# Minibinder edits against a GIY-YIG nuclease family protein, round by round

The target is a GIY-YIG nuclease family protein from Eubacteriales, and the binder is a 63-residue minibinder.

Target sequence: MGVATVVVGKVASDFGQIGILREGLIMDLVNDFDKIIRDVSSVLGKSIDKSKYEIIDRGIPHQPRSLPTRMMGVYTFWYEGEFLKIGKAGPSSNARFLSQHYNPKSAQSTLAASVLSDKRMQDKGITENNVGDWIKNNCRRVDILLDSDLGIFTLELIEAALHYKYEPIYEGFATQR

Starting binder, the first reference: QEEEFEYYYRKYRRGLRQILKNLFHGKLNEGLRKEYEKQLEEFEEKLEKYYDDDDFDKLLRRR

Predicted starting complex, target first:
Amino acid sequence: MGVATVVVGKVASDFGQIGILREGLIMDLVNDFDKIIRDVSSVLGKSIDKSKYEIIDRGIPHQPRSLPTRMMGVYTFWYEGEFLKIGKAGPSSNARFLSQHYNPKSAQSTLAASVLSDKRMQDKGITENNVGDWIKNNCRRVDILLDSDLGIFTLELIEAALHYKYEPIYEGFATQR
Amino acid sequence: QEEEFEYYYRKYRRGLRQILKNLFHGKLNEGLRKEYEKQLEEFEEKLEKYYDDDDFDKLLRRR
């Protein structure tokens, strides 16, 4: 809503649709993610049917949502032109997908902990008590939901492709690289 | 165990990054593609028992 109105003031007069036609001003992450998935599926001999995945832009502010039954996912957090974190959750890992990244003490390698320790973020008033809300209010979240029938190794491939393409600022544990 | 998982998982992710690098830089020919696919399948076979573990998520997060 606000992006098309803000960037072009005149976009609301031109199209009434938000964001799509200002390619150089707005990252179309949904299209970018879809192209990456199609590129890896067509080249590696794996078939990743469009009916087996969905790309969901949760926006800014965003509300995380649980993994649906029988699904797994890749989640991404975008802030001011860069990905902060790109991660994955298998079908039994709903806490990782839904909640852990908003609480710095919930698990090892969380977005919240990384934001709190990042010197570049120190002037933003972010504290242990507010970092979860700060993430929801300031980071764009885009998720890829995958049917579990695609197999866990398809989840691995897609996350690795996003990591290669976007090089998120917070990388997680060394074994994931 | 954890040491075996970490060893094969690191090799697997490194292999994924290599094929993705060649793919996105336009250097992946059919012969190289088949070689990588075969290697990835072999690593996946070695890792498969760990992905069926109830503690799979813990193995990924601990490291």
């Amino acid at each position: 809503m606000g992006v098309a109105t803000v960037v072009v003031g005149k976009v609301a007069s031109d199209f009434g649709q938000i964001g799509i036609l200002r390619e150089g001003l707005i990252m179309d992450l949904v299209n970018d993610f879809d192209k990456i998935i199609r590129d890896v599926s067509s080249v590696l001999g794996k078939s990743i049917d469009k009916s087996k995945y969905e790309i969901i832009d949760r926006g800014i502010p965003h509300q995380p949502r649980s993994l649906p039954t029988r699904m797994m996912g890749v989640y991404t957090f975008w802030y001011e032109g860069e990905f902060l974190k790109i991660g994955k959750a298998g079908p039994s890992s709903n806490a990782r997908f839904l909640s852990q990244h908003y609480n710095p003490k919930s698990a090892q390698s969380t977005l919240a902990a990384s934001v709190l320790s990042d010197k570049r973020m120190q002037d933003k008033g972010i504290t242990e008590n507010n970092v979860g809300d700060w993430i929801k209010n300031n980071c764009r979240r885009v998720d890829i939901l995958l049917d579990s029938d695609l197999g866990i190794f398809t989840l691995e491939l897609i996350e690795a492709a996003l990591h290669y393409k976007y090089e998120p600022i917070y990388e997680g544990f060394a074994t994931q690289r | 165990q954890e040491e075996e998982f970490e060893y094969y998982y690191r090799k697997y992710r490194r292999g994924l990054r290599q094929i993705l690098k060649n793919l996105f830089h336009g250097k992946l020919n059919e012969g190289l593609r088949k070689e990588y696919e075969k290697q990835l399948e072999e690593f996946e076979e070695k890792l498969e028992k760990y992905y069926d573990d109830d503690d799979f998520d813990k193995l990924l997060r601990r490291r």

All structures and effects here were computed, the effects from interface scores, and nothing was measured by experiment.

## 1. E6D + R62E

Binding was evaluated for E6D + R62E, which was predicted to neither help nor hurt, so the reference stayed as it was. E6, on the binder's helix 1, had no steady contact with the target, and neither did D6. R62, on helix 3, only brushed the target's Q108, and E62 lost even that. The binder's R63 picked up a backbone-to-backbone H-bond with target F173. With so little contact at either site beforehand, a flat result is plausible, even with a charge reversed at 62.

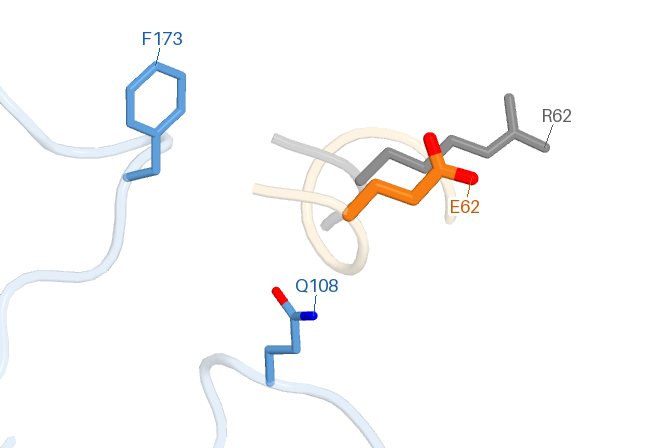
Close-up of R62E, with the old side chain in gray, the new one in orange and target residues Q108 and F173 in blue. In every panel, a dashed line is a polar contact in that particular model; the text counts only contacts that most of the models share.

## 2. Y9D + E44K

When introduced into this binder, Y9D + E44K was predicted to impair binding badly, and the reference was kept. Y9, on helix 1, had H-bonded to target K88 and E156 and packed against E156; D9 reached nothing. On helix 2, E44 had paired with target K46 in a salt bridge and packed on F153. K44 kept only the F153 contact, and nearby L47 lost its own packing there. Lysine facing K46 sets two positive charges near each other, which probably didn't help, but the round can't split the damage between the two edits.

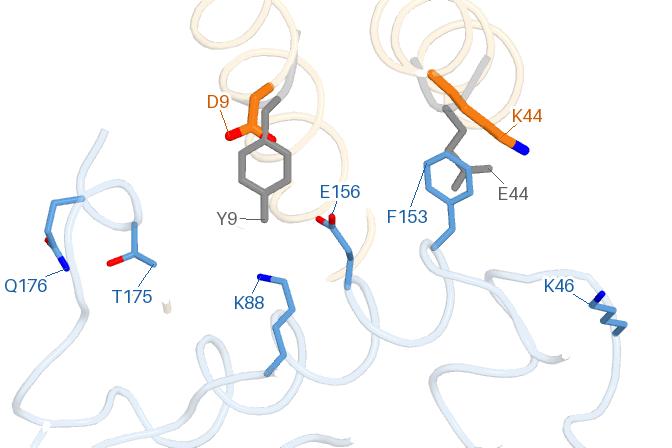
Close-up of Y9D and E44K, with target residues K46, K88, F153, E156, T175 and Q176.

## 3. R10K + D57E + R63S

Here's the takeaway for R10K + D57E + R63S: predicted binding improved, and this became the new reference. On helix 1, R10 had only grazed target T175, while K10 packed against it. On helix 3, E57 kept D57's H-bond and packing with target S93 and added packing on R96. S63, at the tail, touched F173, A174 and T175 lightly, where R63 had touched F173 alone. R61 also came to pack on Q108. A longer acidic side chain near the positive R96 is a sensible fit, though the three edits weren't separated.

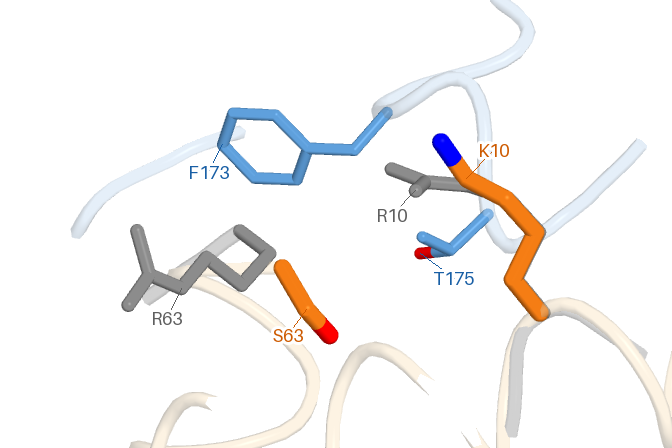
Close-up of R10K and R63S, with target residues F173 and T175.

## 4. L20V + E48N + R62Q

L20V + E48N + R62Q was predicted to leave the binder far less sticky toward the target, so it was dropped. L20, on helix 1, had packed on target L157, A160 and A161; V20 gave up L157 and touched Y164 instead. E48 and R62 had made only slight contacts, and N48 and Q62 made none. The whole pose shifted. Y9 lost its H-bond to K88, R13 its packing on A160 and R17 its packing on Y164, while L23 and L28 gained V43 and L40 gained F153. The new greasy contacts apparently didn't repay the losses along helix 1.

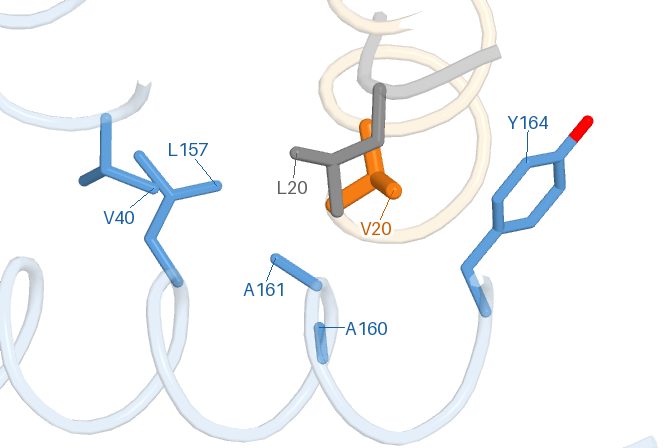
Close-up of L20V, with target residues V40, L157, A160, A161 and Y164.

## 5. Y9L + L20A + F24V

Binding was evaluated for Y9L + L20A + F24V, which was predicted to hurt it severely; the reference stood. L9 lost every contact Y9 had made, including the H-bonds to target K88 and E156. A20 kept A160 and A161 but not L157, while V24 still packed on A161, Y164 and K165, as F24 had. The pose moved again, costing R13 its salt bridge with E159 and Y51 its packing on I152. Leucine's side chain can't H-bond, so position 9 is a likely contributor, but not a proven one.

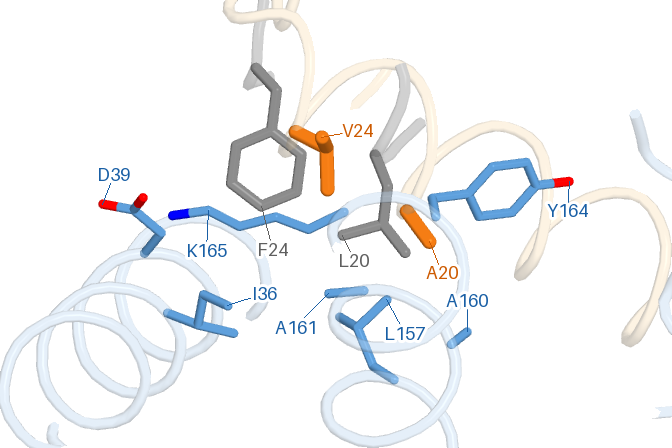
Close-up of L20A and F24V, with target residues I36, D39, L157, A160, A161, Y164 and K165.

## 6. Y12F + Q39E

When introduced into this binder, Y12F + Q39E was predicted to impair binding, and it wasn't carried forward. F12, on helix 1, still packed on target F153 and E156, just as Y12 had. Position 39 touched nothing either way. Elsewhere, R17 lost Y164, Y51 lost F153 and F56 lost I152, while L16 and L40 gained F153 and R62 gained F173. At position 12 the only chemical change was a lost hydroxyl with no recorded H-bond, so the contacts don't really explain the drop.

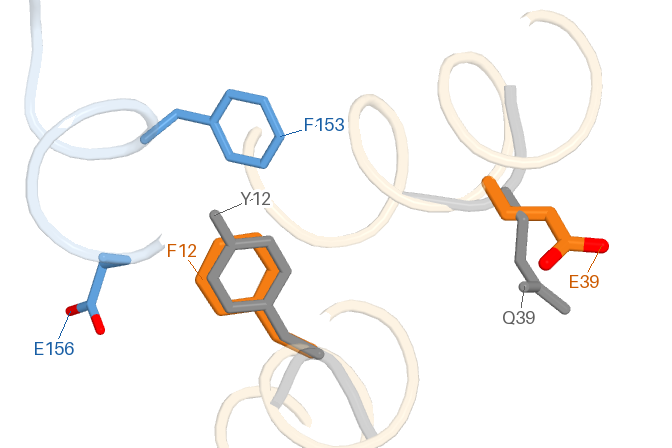
Close-up of Y12F and Q39E, with target residues F153 and E156.

## 7. L20V + R62Q

Here's the takeaway for L20V + R62Q: predicted binding deteriorated sharply, and the reference held. This was round 4 without E48N, so that edit wasn't needed for a large loss. V20 again traded target L157 for Y164, and Q62 again lost R62's faint touches on Q108 and F173. The pose shifted, R13 and L16 lost A160, and L23 swapped V40 for V43. H25 did gain an H-bond to Y164. Valine's smaller side chain may fill this spot less well, but R62Q was present both times.

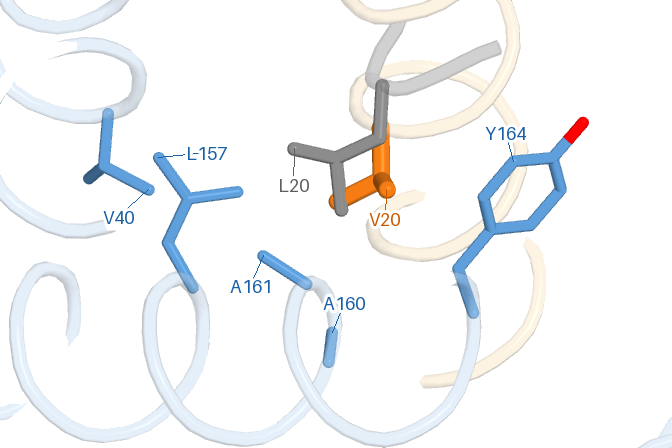
Close-up of L20V, with target residues V40, L157, A160, A161 and Y164.

## 8. G15L + Q18E

G15L + Q18E was predicted to make the binder stickier toward the target, and it became the new reference. Both positions are on helix 1, and neither had a steady target contact before or after. The one change at the interface was L20 gaining packing on target Y164. Leucine favors a helix far more than glycine does, so a steadier helix 1 is a reasonable guess, but the contacts alone don't account for the gain.

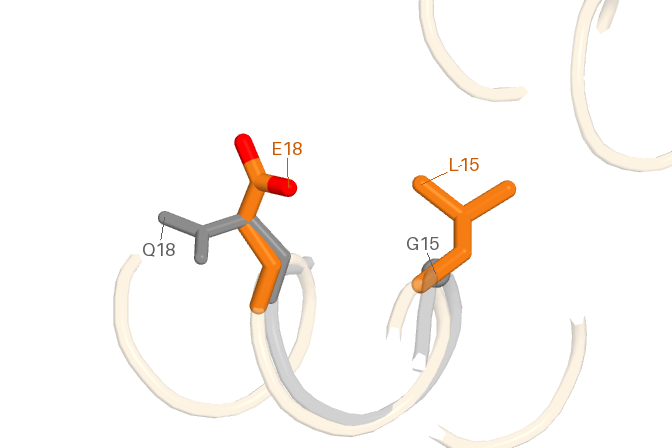
Close-up of G15L and Q18E, where no target residue is close enough to be drawn.

## 9. L20V + L23Y

Binding was evaluated for L20V + L23Y, which was predicted to hurt it, so the reference didn't change. V20 kept target A161 and Y164 but lost A160. Y23 looked busy: L23 had packed only on V40, while the tyrosine H-bonded to D39 and packed on D39, V40 and V43. R13 also gained an H-bond to the backbone of E156. Against that, I19 lost V43, F24 lost A161 and R33 lost G45. The bulkier tyrosine may have disturbed its neighbors, making the extra contacts a poor bargain.

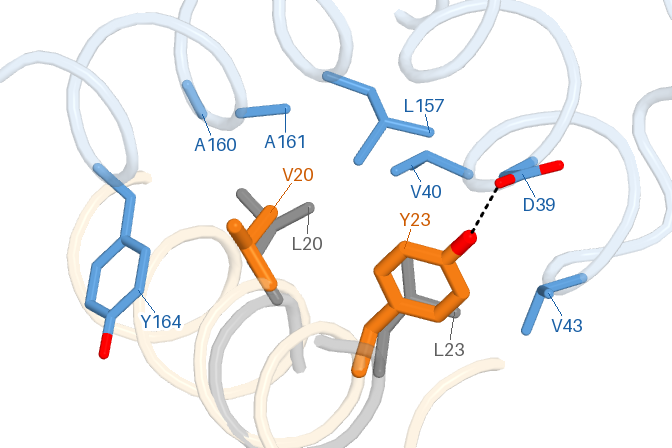
Close-up of L20V and L23Y, with target residues D39, V40, V43, L157, A160, A161 and Y164.

## 10. Y12L + Y51L + E57K

When introduced into this binder, Y12L + Y51L + E57K was predicted to impair binding drastically, and the reference stayed. L12 kept target F153 but lost E156. On helix 2, Y51 had packed on I152, F153 and E156 and H-bonded to E156; L51 contacted none of them. K57 lost R96 and merely skimmed S92 and S93. New packing by L23 on D39 and F43 on F153 didn't compensate. Losing two aromatic rings, and placing a positive charge near R96, both look unfavorable, with no way to rank them.

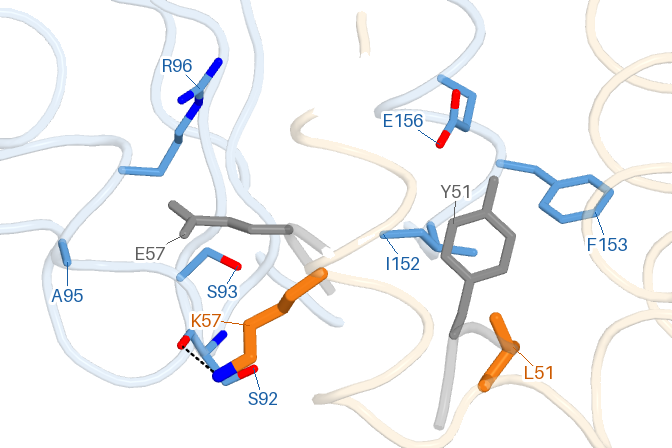
Close-up of Y51L and E57K, with target residues S92, S93, A95, R96, I152, F153 and E156.

## 11. L20N + L23A + R33K

Here's the takeaway for L20N + L23A + R33K: predicted binding held steady, and the reference was retained. N20 still packed on target A161 and Y164 but lost A160, and A23 lost L23's contact with V40. On helix 2, K33 exchanged R33's packing on V43 and G45 for an H-bond to the backbone of S42. Helix 3 gained too: F56 packed on K88, R61 packed on A107, and L60's backbone H-bonded to R96. Those gains may have offset the thinner helix 1 packing.

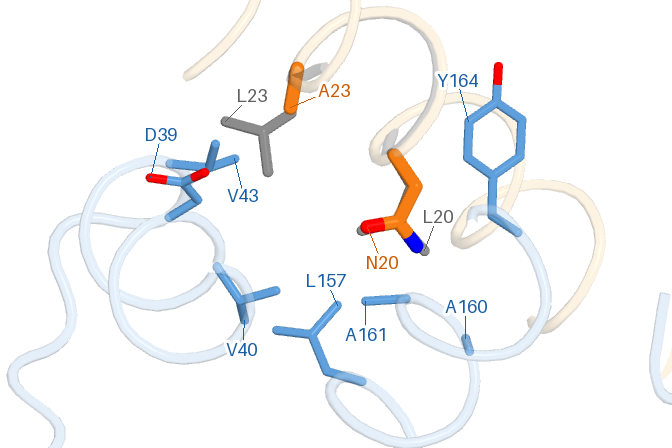
Close-up of L20N and L23A, with target residues D39, V40, V43, L157, A160, A161 and Y164.

## 12. L16R + E44Y

L16R + E44Y was predicted to render the binder much less sticky toward the target, and it was set aside. R16, on helix 1, formed a salt bridge with target E156 and still packed on L157 and A160. Y44 kept F153 and added L44. Yet the pose shifted, R13 lost its own salt bridge with E156, and Y9 lost its H-bond to K88. R16 may have competed with R13 for the same acidic partner, so the new salt bridge was no net gain.

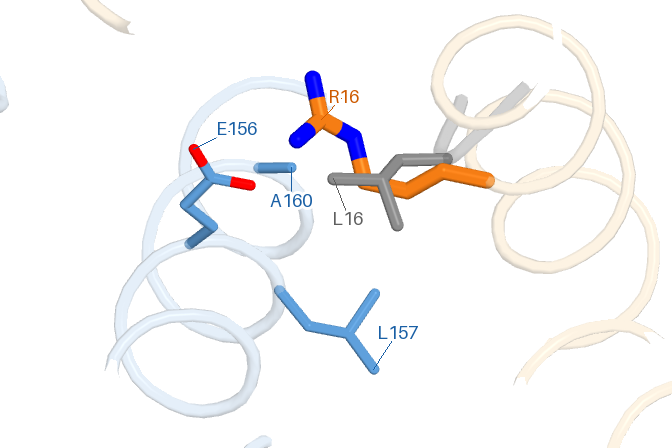
Close-up of L16R, with target residues E156, L157 and A160.

## 13. Y12A + R13F + R61H

Binding was evaluated for Y12A + R13F + R61H, which was predicted to hurt it greatly; the reference survived. A12 kept target F153 but not E156. R13 had made salt bridges with E156 and E159 and packed on A160 and Q176, despite the like charge of K88 nearby; F13 kept only Q176. H61 packed on K88 and R96, where R61 had made only passing contacts. The pose moved, and Y9 lost K88. Phenylalanine can't replace a charge between two glutamates, which probably mattered, though Y12A muddies the picture.

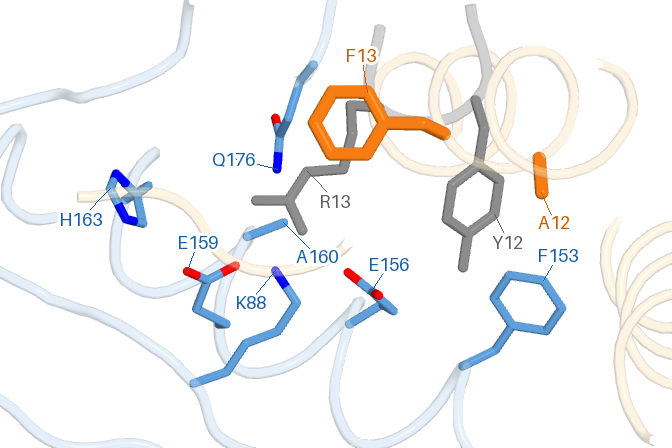
Close-up of Y12A and R13F, with target residues K88, F153, E156, E159, A160, H163 and Q176.

## 14. R17K + E44D + E48T

When introduced into this binder, R17K + E44D + E48T was predicted to impair binding heavily, so the reference remained. R17, on helix 1, had packed on target Y164; K17 turned to R177 instead, packing there and H-bonding to its backbone. D44 kept E44's packing on F153, and T48 lost a marginal touch on the same residue. Y9 lost its H-bond to K88, Y12 lost E156 and R13 lost A160. Lysine beside the positive R177 may be a poor trade for an aromatic partner, but the edits can't be separated.

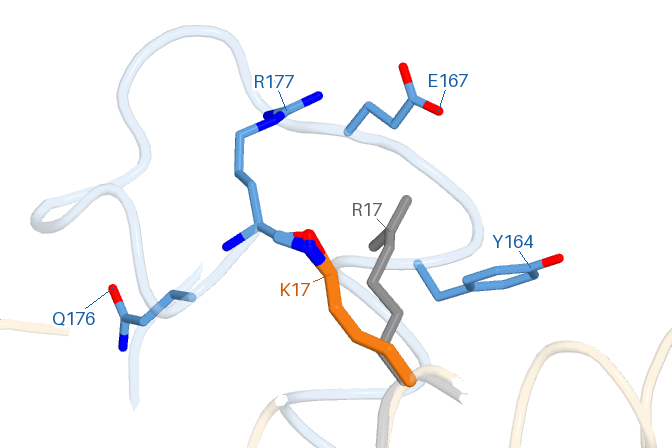
Close-up of R17K, with target residues Y164, E167, Q176 and R177.

## 15. E57H + L60M

Here's the takeaway for E57H + L60M: predicted binding was essentially unchanged, and the reference was kept. Both positions are on helix 3. H57 lost E57's packing on target R96 and touched S93 only lightly. M60 packed properly on K88, where L60 had made slight contact with K88 and F173. One modest loss and one modest gain may simply have canceled.

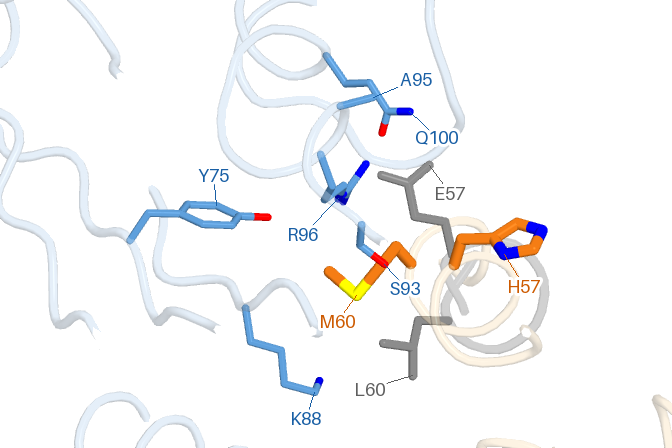
Close-up of E57H and L60M, with target residues Y75, K88, S93, A95, R96 and Q100.

## 16. G31E + R61Q

G31E + R61Q was predicted to make the binder stickier toward the target, and it became the new reference. E31, on helix 2, touched nothing, as G31 had. On helix 3, R61 had only skimmed target Q108 and F173; Q61 packed on A107 and formed backbone-to-backbone H-bonds with Q108 and S109. Around it, F56 packed on K88, L59 packed on F173, and L60's backbone H-bonded to R96. This closer docking of helix 3 is the likeliest source of the gain, though G31E came along with it.

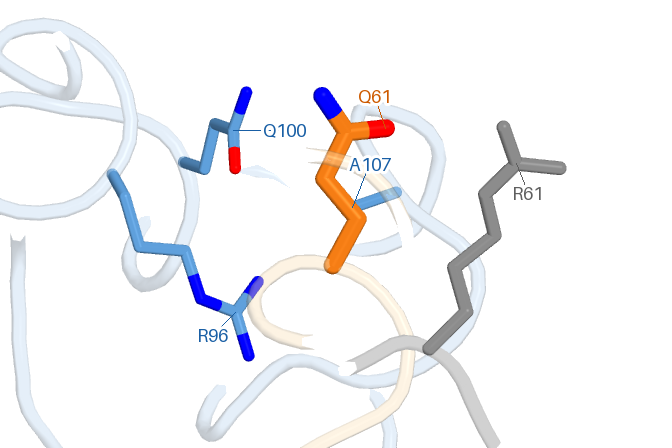
Close-up of R61Q, with the old binder laid onto the new pose and target residues R96, Q100 and A107.

## 17. R13N + R33F + L40F

Binding was evaluated for R13N + R33F + L40F, which was predicted to hurt it very badly, and the reference was untouched. The model no longer settled on a trustworthy arrangement, so the new side chains' contacts can't be read. Beforehand, R13 had bridged to target E156 and E159, R33 had packed on S42, V43 and G45, and L40 had lightly touched V43. Asparagine carries no charge to answer the two glutamates, a plausible part of the failure.

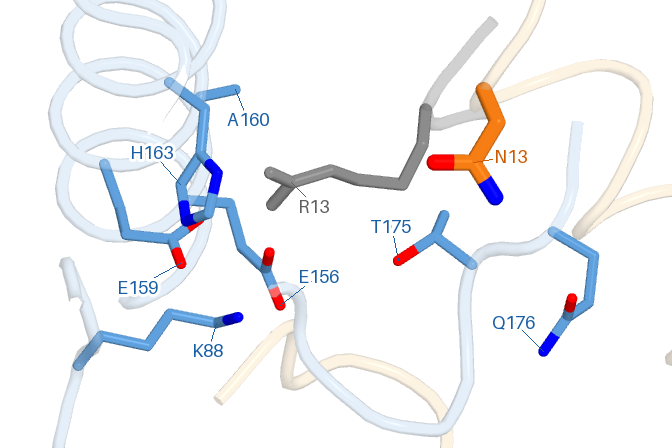
Close-up of R13N, with target residues K88, E156, E159, A160, H163, T175 and Q176.

## 18. E6R + F24L + L59A

When introduced into this binder, E6R + F24L + L59A was predicted to impair binding, and the reference stood. R6 found no partner, as E6 had found none. L24, on helix 1, kept target Y164 but lost A161 and K165. A59, on helix 3, lost L59's packing on F173. K10 also lost T175, E57 its H-bond to S93, and L60 its backbone H-bond to R96. Smaller side chains at 24 and 59 probably left less surface buried.

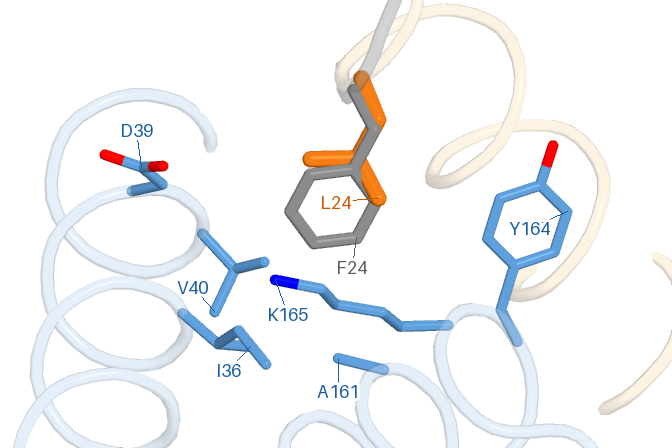
Close-up of F24L, with target residues I36, D39, V40, A161, Y164 and K165.

## 19. L20F + L59K

Here's the takeaway for L20F + L59K: predicted binding deteriorated, and the reference was unchanged. F20 kept all of L20's contacts, with target L157, A160, A161 and Y164, and added V40 and L44. K59 lost F173. I19 gained L44, H25 gained Y164, and E44 gained a salt bridge with K46, but Y12 lost F153 and L16 lost both E156 and L157. The larger ring at 20 may have crowded its neighbors, and the lost leucine at 59 may also have contributed.

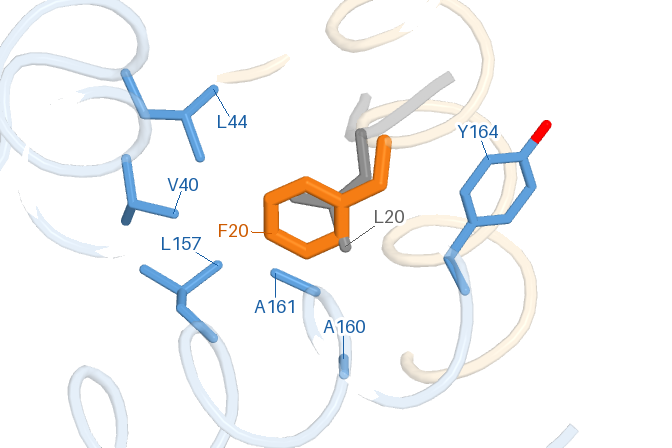
Close-up of L20F, with target residues V40, L44, L157, A160, A161 and Y164.

## The final design

The best design was the one from round 16, predicted to bind far better than the starting binder. It combines R10K, G15L, Q18E, G31E, D57E, R61Q and R63S.

Final sequence: QEEEFEYYYKKYRRLLREILKNLFHGKLNEELRKEYEKQLEEFEEKLEKYYDDDDFEKLLQRS

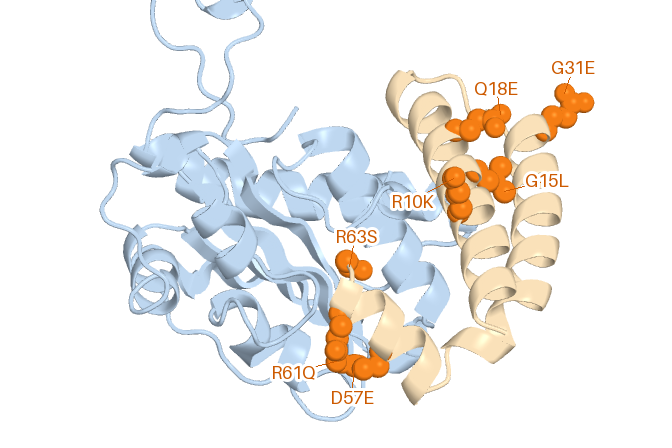
The whole final complex, with the target in pale blue, the binder in pale orange, and the side chains that differ from the start as orange spheres.

## What this target wants from a binder

The predictions favor a helix 1 that keeps Y9, Y12 and R13 facing target K88, F153, E156 and E159. Position 9 seems to want an aromatic side chain that can also H-bond, and position 13 a positive charge. Every replacement tried at 9, 12 or 13 came in a losing round, always with other edits alongside. Y51 on helix 2 looks similar, on the evidence of one round.

L16 and L20 pack on the target's L157 and A160 region. Leucine is the safe choice at 20: valine, alanine and phenylalanine all appeared in losing rounds, yet asparagine passed in a neutral one, so the site isn't strict. Leucine at 59, against F173, was also better left alone.

On helix 3, an acidic residue at 57 suits S93 and R96; histidine was tolerated in company, while lysine came with a heavy loss. Glutamine at 61 accompanied closer backbone pairing with Q108 and S109.

The predictions advise against trading R13's charge for a neutral side chain, or adding an arginine at 16 that may compete for E156. They also caution against counting contacts: Y23 and F20 both gained some in rounds that lost. Finally, positions 15, 18 and 31 touch nothing, yet their edits came with gains, so residues off the interface deserve attention too.